Researcher: Which surface of the archaeal ParE toxin, from the parDE toxin-antitoxin system, does this nanobody cover?

The target is: MTNYKVLVSQTAAKELRVLEKSLQDRIKERLRGLSKDPINSTGRLDVKKLSGTGRNYSRLMVGDYRVIFFVDGMKIKVVRIAKRSDVYSWLD

The starting binder is: EVQLVESGGGLVQPGGSLRLSCTTSTSSITIDYFGWYRQAPGKQRELVASIDSGGSTNYADSMKGRFTISRDNARNTVFLEMNNLTTEDTAVYYCNAYVSEDGVFSFVYWGQGTQVTVSS

Predicted complex (target, then binder):
């Protein structure tokens, strides 16, 4: 039985570090849940696929923040952690 | 803060060889993946090779057979042995490492790069 590894980009790591510790912990907790169920088959996480991108990006909602990721093999690659308004500005 | 330091770059004649190394600043960490990338002037940074903690390797198609990636887990060091170099291999070479945190997360760090110049 193999859990997915959560690979955090340099950009997303910086975005995570500036948040309050409690929010950092909540985001990590939700990402741990995602690593056990990366397609969210149980529906327990607030995950949606993002339409209109060339890559299969998804977003995980944690409060006002969006964790943007994609799955590549046994890896969950986190590319951004930002408020909703900030996230959509770079997806164009 | 984890820092990566590349070394072993320099000037070499066509047909020559170089061995690059990249060492982390912190010895008590677990690194899930190392990678070597390169960027030639006016071109995008491209993957050269990567290696996981178990020694499994991945090479870009154009590098296969000439370049060998390896790692020394005891010293948290990654190497790139480059053979039969041509002027097309001239670039800044960068290492990266995905540092494990709590068994689930890996955070990526990048080195500053080392110049490789292949010229007669």

Modeller: It covers a strand and neighbouring helices. Binder CDR3 pairs its backbone with target Val6 and Val8, while its side chains reach target Ala13, Leu16, Lys28, Leu31 and Arg32. Numbering is sequential, not by antibody convention. All structures and binding changes here are computed, with no measurement to confirm them. Each variant swaps binder residues in the parent, the best design so far.

Researcher: What does p.Tyr98Asp + p.Val108Gln do?

Modeller: Tyr98 touches target Leu7; Val108 pairs with target Val8 and touches Ser9 and Gln10. The variant is a better predicted binder and becomes the parent. Asp98 still meets Leu7, and Gln108 keeps Val8 and Ser9. Binder Trp110 gains a backbone hydrogen bond to target Gln10, perhaps outweighing lost CDR1 contacts with target Lys5, Leu7 and Lys75.

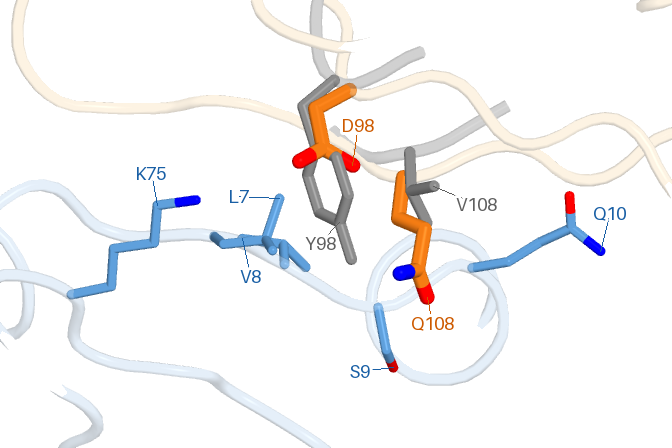
Binder p.Tyr98Asp + p.Val108Gln, old side chains gray and new orange, with target Leu7, Val8 and Gln10 in blue. Each close-up shows one of several predicted models, with close polar atoms joined by dashes; some don't hold up in repeat predictions, and the text doesn't count them.

Researcher: And p.Gly103Pro + p.Phe105Ile + p.Tyr109Trp?

Modeller: Gly103 hydrogen-bonds to target Lys5, Phe105 touches Val6, Lys28, Leu31 and Arg32, and Tyr109 hydrogen-bonds to Arg17. This gives a better predicted binder, and all three swaps carry forward. Pro103 keeps the backbone bond, Ile105 retains Lys28 and Arg32, and Trp109 lies against target Gln10, Ala13 and Lys14. Binder Gln108 adds backbone pairing with Gln10. The broad indole and a stiffer loop may both help.

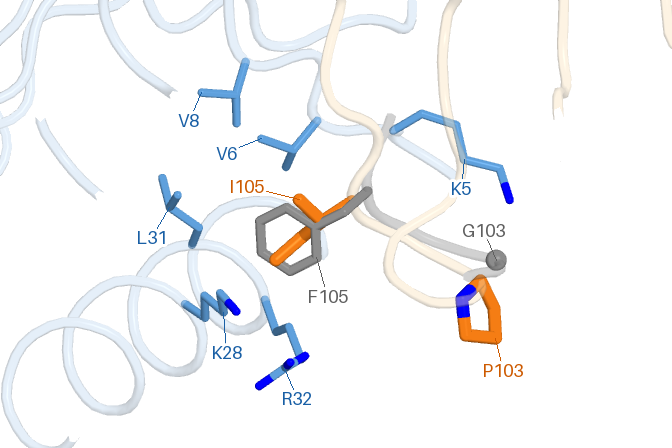
Binder p.Gly103Pro + p.Phe105Ile with target Lys5, Lys28 and Arg32.

Researcher: What about p.Glu101Lys + p.Pro103Gln?

Modeller: Glu101 forms a salt bridge with target Lys28, and Pro103 bonds to target Lys5. The result is a far poorer predicted binder. Gln103 preserves that bond, but Lys101 finds no lasting partner. Reversing charge beside a lysine probably hurts, as may loosening the loop.

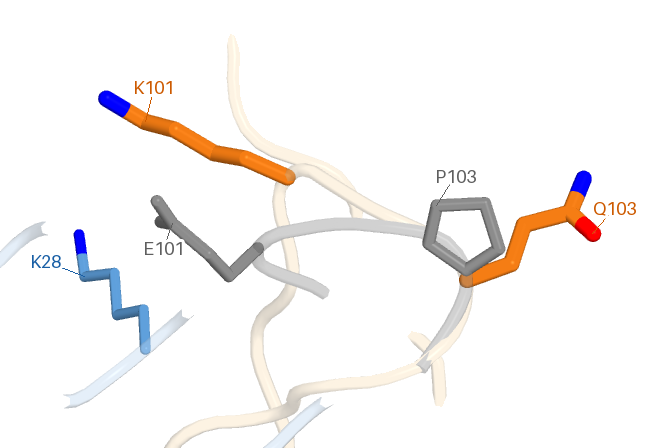
Binder p.Glu101Lys + p.Pro103Gln with target Lys28.

Researcher: How does p.Asp98Gly + p.Val104Leu fare?

Modeller: Asp98 rests against target Leu7, and Val104 pairs with target Val6. It is a much poorer predicted binder. Leu104 keeps the pairing and adds target Asn3, Arg32 and Ser35, while Gly98 loses Leu7. The contacts don't readily explain so large a drop; glycine may leave CDR3 too flexible.

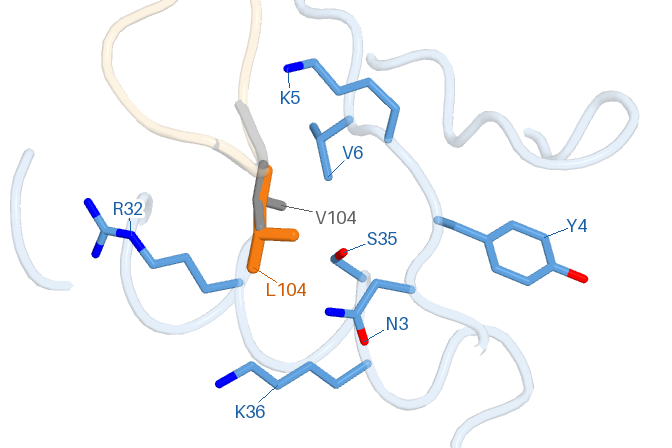
Binder p.Val104Leu with target Asn3, Val6, Arg32 and Ser35.

Researcher: And p.Ile105Thr + p.Phe107Thr?

Modeller: Ile105 touches target Lys28 and Arg32, and Phe107 covers target Val8, Ala13 and Leu16. Together the swaps make a far poorer predicted binder. No reliable binding arrangement emerges, plausibly because small polar threonines cover this nonpolar surface badly.

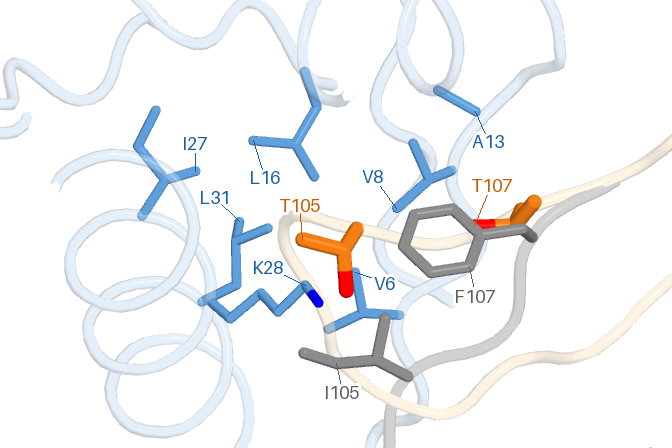
Binder p.Ile105Thr + p.Phe107Thr, overlaid on the parent's pose, with target Val8, Leu16 and Lys28.

Researcher: What happens with p.Glu101Met + p.Phe107Met?

Modeller: Glu101 bridges to target Lys28; Phe107 sits on target Val8, Ala13 and Leu16. This is a far poorer predicted binder. Met101 touches Lys28 without pairing charges, and Met107 misses Leu16. Losing both the acid and the ring likely contributes.

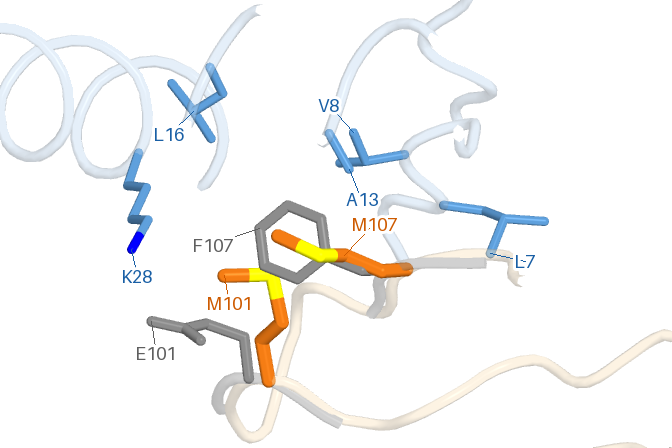
Binder p.Glu101Met + p.Phe107Met with target Val8, Leu16 and Lys28.

Researcher: And p.Glu101Gln + p.Ile105Glu?

Modeller: Both old residues meet target Lys28, and Ile105 also meets Arg32. A much poorer predicted binder results, with uncertain placement. Gln101 cannot form a salt bridge, and Glu105 may bring charge too close to nonpolar surface despite the basic neighbours.

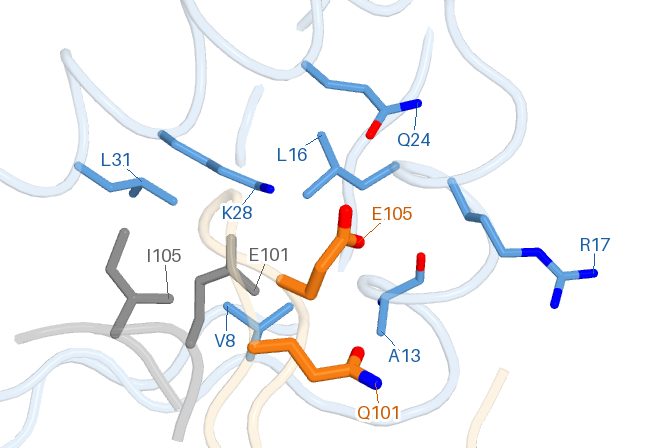
Binder p.Glu101Gln + p.Ile105Glu, overlaid on the parent's pose, with target Leu16, Lys28 and Leu31.

Researcher: What of p.Phe107Trp + p.Trp109His?

Modeller: Phe107 contacts target Val8, Ala13 and Leu16; Trp109 contacts target Gln10, Ala13 and Lys14. The variant is a poorer predicted binder. Trp107 keeps those partners and adds target Lys28, but His109 only grazes Gln10, and binder Gln108 loses its pairing there. Histidine may be too small to cover the helix.

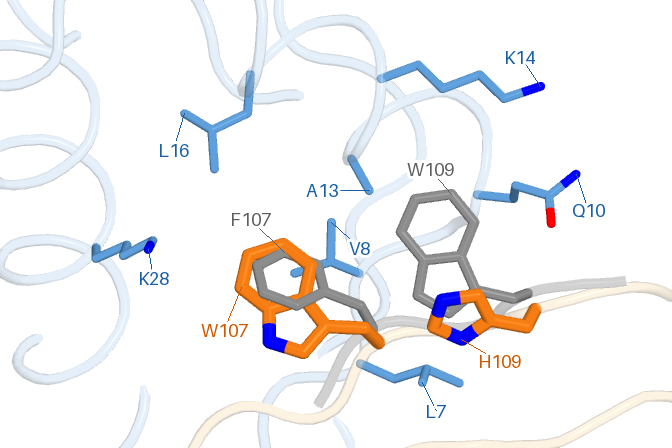
Binder p.Phe107Trp + p.Trp109His with target Gln10, Ala13 and Leu16.

Researcher: And p.Ile105Val + p.Trp109Met?

Modeller: Ile105 leans on target Lys28 and Arg32, Trp109 on target Gln10, Ala13 and Lys14. These swaps yield a far poorer predicted binder. Val105 touches only target Val6, Met109 hardly reaches Gln10, and binder Glu1 loses a salt bridge to target Arg17. Reduced coverage of both helices is the likely cause.

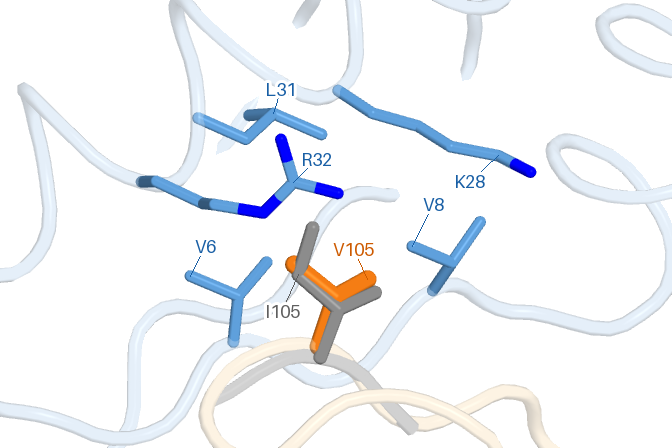
Binder p.Ile105Val with target Val6, Lys28 and Arg32.

Researcher: How about p.Ile29Phe + p.Val104Pro?

Modeller: Ile29, in CDR1, has no persistent target contact, while Val104 pairs with target Val6. This is a better predicted binder and the new parent. Phe29 also lacks a partner. Pro104 keeps the backbone bond and touches target Arg32, while binder Pro103 loses its bond to Lys5. The target Lys28 salt bridge passes from binder Glu101 to Asp102. Proline may preshape the loop, though an indirect effect of Phe29 remains possible.

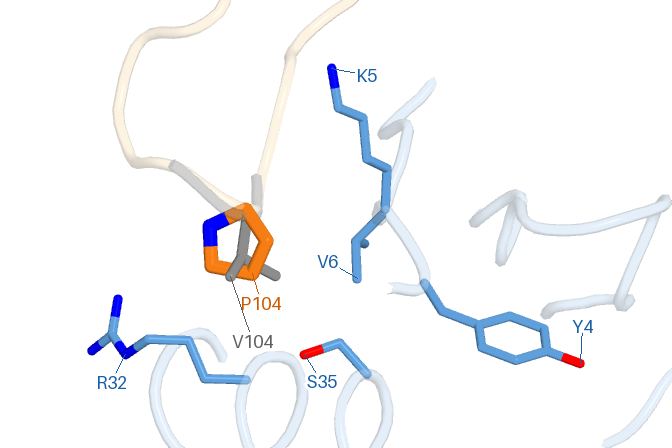
Binder p.Val104Pro with target Val6 and Arg32.

Researcher: And p.Tyr33Phe + p.Ile105Arg?

Modeller: In this parent, CDR1's Tyr33 has no stable target partner, and Ile105 touches target Val6 and Lys28. The variant is a far poorer predicted binder and cannot be placed reliably. Arg105 may be repelled by target Lys28 and Arg32.

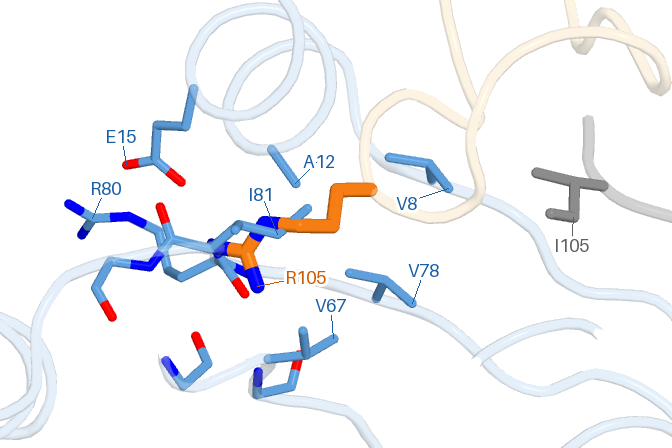
Binder p.Ile105Arg, overlaid on the parent's pose, with target Val8, Glu15 and Ile68.

Researcher: What does p.Gln108Arg + p.Trp109Asp do?

Modeller: Gln108 pairs with target Val8 and Gln10, and Trp109 covers Gln10 and Ala13. It produces a much poorer predicted binder, without a dependable pose. Aspartate probably cannot replace the indole's packing; arginine's share is unclear.

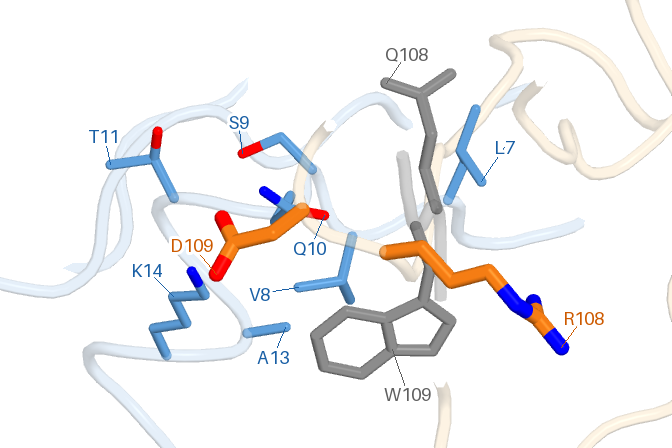
Binder p.Gln108Arg + p.Trp109Asp, overlaid on the parent's pose, with target Val8, Gln10 and Ala13.

Researcher: And p.Ile105Trp + p.Trp109Phe?

Modeller: Ile105 meets target Val6 and Lys28; Trp109 meets target Gln10 and Ala13. The outcome is a far poorer predicted binder. Trp105 adds target Val8 and Leu31, but binder Asp102 loses its salt bridges, binder Phe107 leaves Leu16, and Phe109 merely brushes Gln10. Extra bulk at 105 may displace its neighbours.

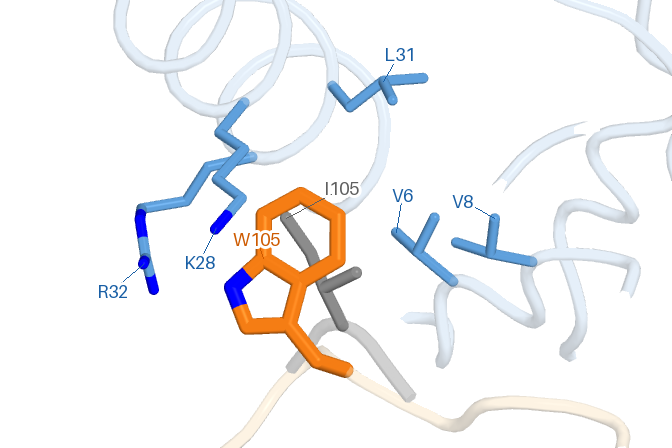
Binder p.Ile105Trp with target Val6, Val8, Lys28 and Leu31.

Researcher: What about p.Ile105Leu + p.Phe107Ser?

Modeller: Ile105 lies against target Val6 and Lys28, Phe107 against target Val8, Ala13 and Leu16. This pair makes a far poorer predicted binder, whose position is unresolved. Serine presumably leaves the hydrophobic patch uncovered, though leucine may also cost something.

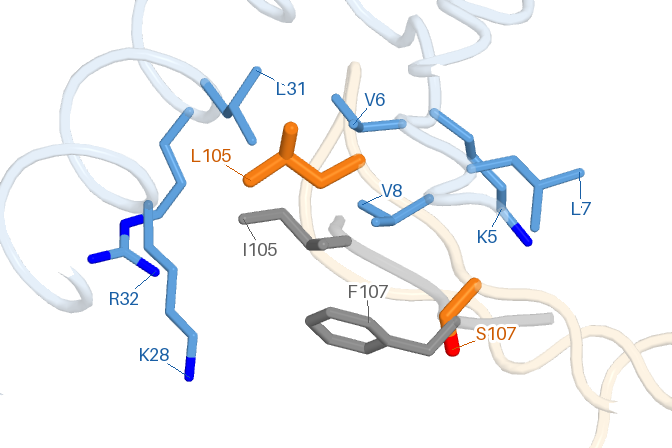
Binder p.Ile105Leu + p.Phe107Ser, overlaid on the parent's pose, with target Val6, Val8 and Lys28.

Researcher: And p.Asp102Arg + p.Ile105Val + p.Phe107Thr?

Modeller: Asp102 bridges target Lys28 and Arg32, while Ile105 and Phe107 cover the surface around target Val6, Val8 and Leu16. It is a much poorer predicted binder, with no trustworthy contacts to inspect. Charge repulsion and reduced packing are both plausible.

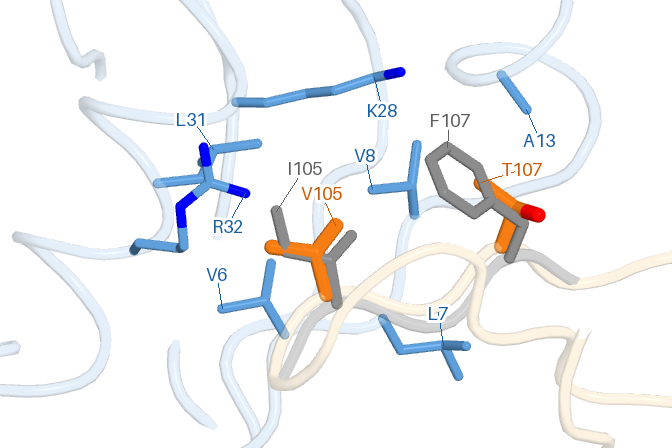
Binder p.Ile105Val + p.Phe107Thr with target Val6, Val8 and Lys28.

Researcher: How does p.Asp102Gly + p.Ile105Leu compare?

Modeller: Asp102 pairs its charge with target Lys28 and Arg32; Ile105 touches target Val6 and Lys28. The variant is a poorer predicted binder. Gly102 makes a backbone hydrogen bond to Arg32, Leu105 touches Val6, Lys28 and Arg32, and binder Glu101 regains its Lys28 bridge. These may only partly compensate for the missing acid.

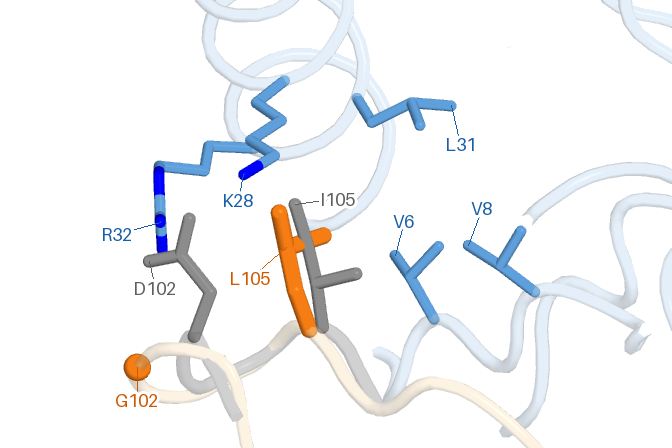
Binder p.Asp102Gly + p.Ile105Leu with target Val6, Lys28 and Arg32.

Researcher: And p.Gln108Val + p.Trp109Tyr?

Modeller: Gln108 pairs with target Val8 and Gln10, and Trp109 rests on Gln10 and Ala13. Restoring these starting residues gives a poorer predicted binder. Val108 pairs only with Val8, and Tyr109 hydrogen-bonds to target Arg17. That bond apparently does not replace the lost packing and backbone pairing.

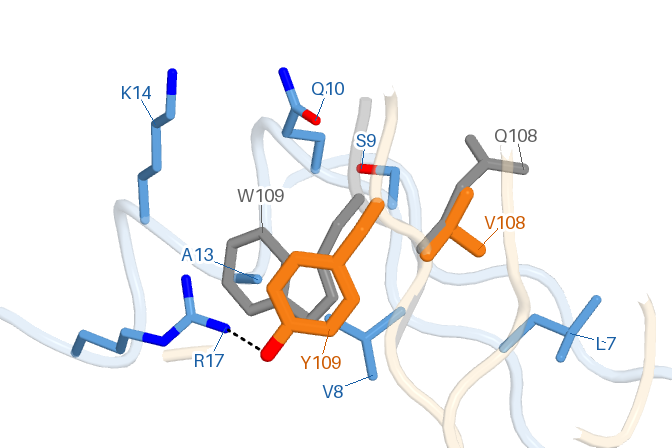
Binder p.Gln108Val + p.Trp109Tyr with target Val8, Gln10, Ala13 and Arg17.

Researcher: Which design is best overall?

Modeller: The one carrying p.Ile29Phe + p.Tyr98Asp + p.Gly103Pro + p.Val104Pro + p.Phe105Ile + p.Val108Gln + p.Tyr109Trp. It is a far better predicted binder than the start, with a confidently modelled interface.

Its sequence is: EVQLVESGGGLVQPGGSLRLSCTTSTSSFTIDYFGWYRQAPGKQRELVASIDSGGSTNYADSMKGRFTISRDNARNTVFLEMNNLTTEDTAVYYCNADVSEDPPISFQWWGQGTQVTVSS

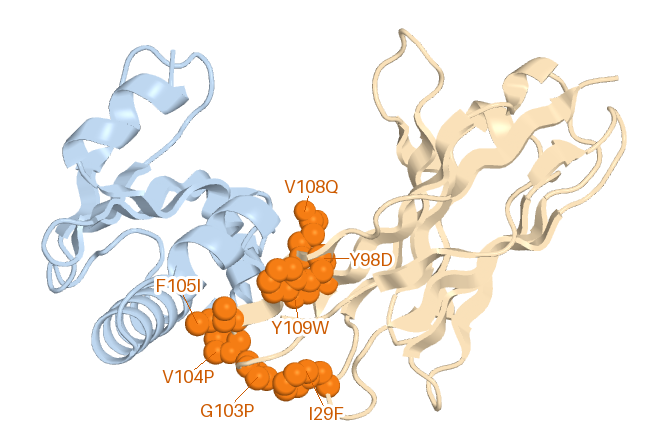
The final complex, target pale blue and binder pale orange, with side chains changed from the start as orange spheres.

Researcher: What does this target want from a binder?

Modeller: The predictions favor a CDR3 that lies along the target strand, with binder Pro104, Ser106 and Gln108 pairing backbones across target Val6, Val8 and Gln10. Binder Asp98 and Trp110 add contacts with Leu7 and Gln10, while binder Glu1 and Asp32 bridge to target Arg17 and Lys5.

Since swaps always come in groups, individual preferences are inferences. The favored loop has an acid at 101 or 102 facing target Lys28 and Arg32, followed by prolines at 103 and 104. Position 105 suits a medium hydrophobic side chain, isoleucine, against target Val6 and Lys28. Position 107 suits phenylalanine over target Val8, Ala13 and Leu16, and 109 suits tryptophan over target Gln10 and Ala13.

The predictions disfavor positive charge at 101 or 102, charged, smaller or very bulky residues at 105, losing the ring at 107, and replacing tryptophan at 109. Extra contacts at one position appear to help little when these other interactions are lost.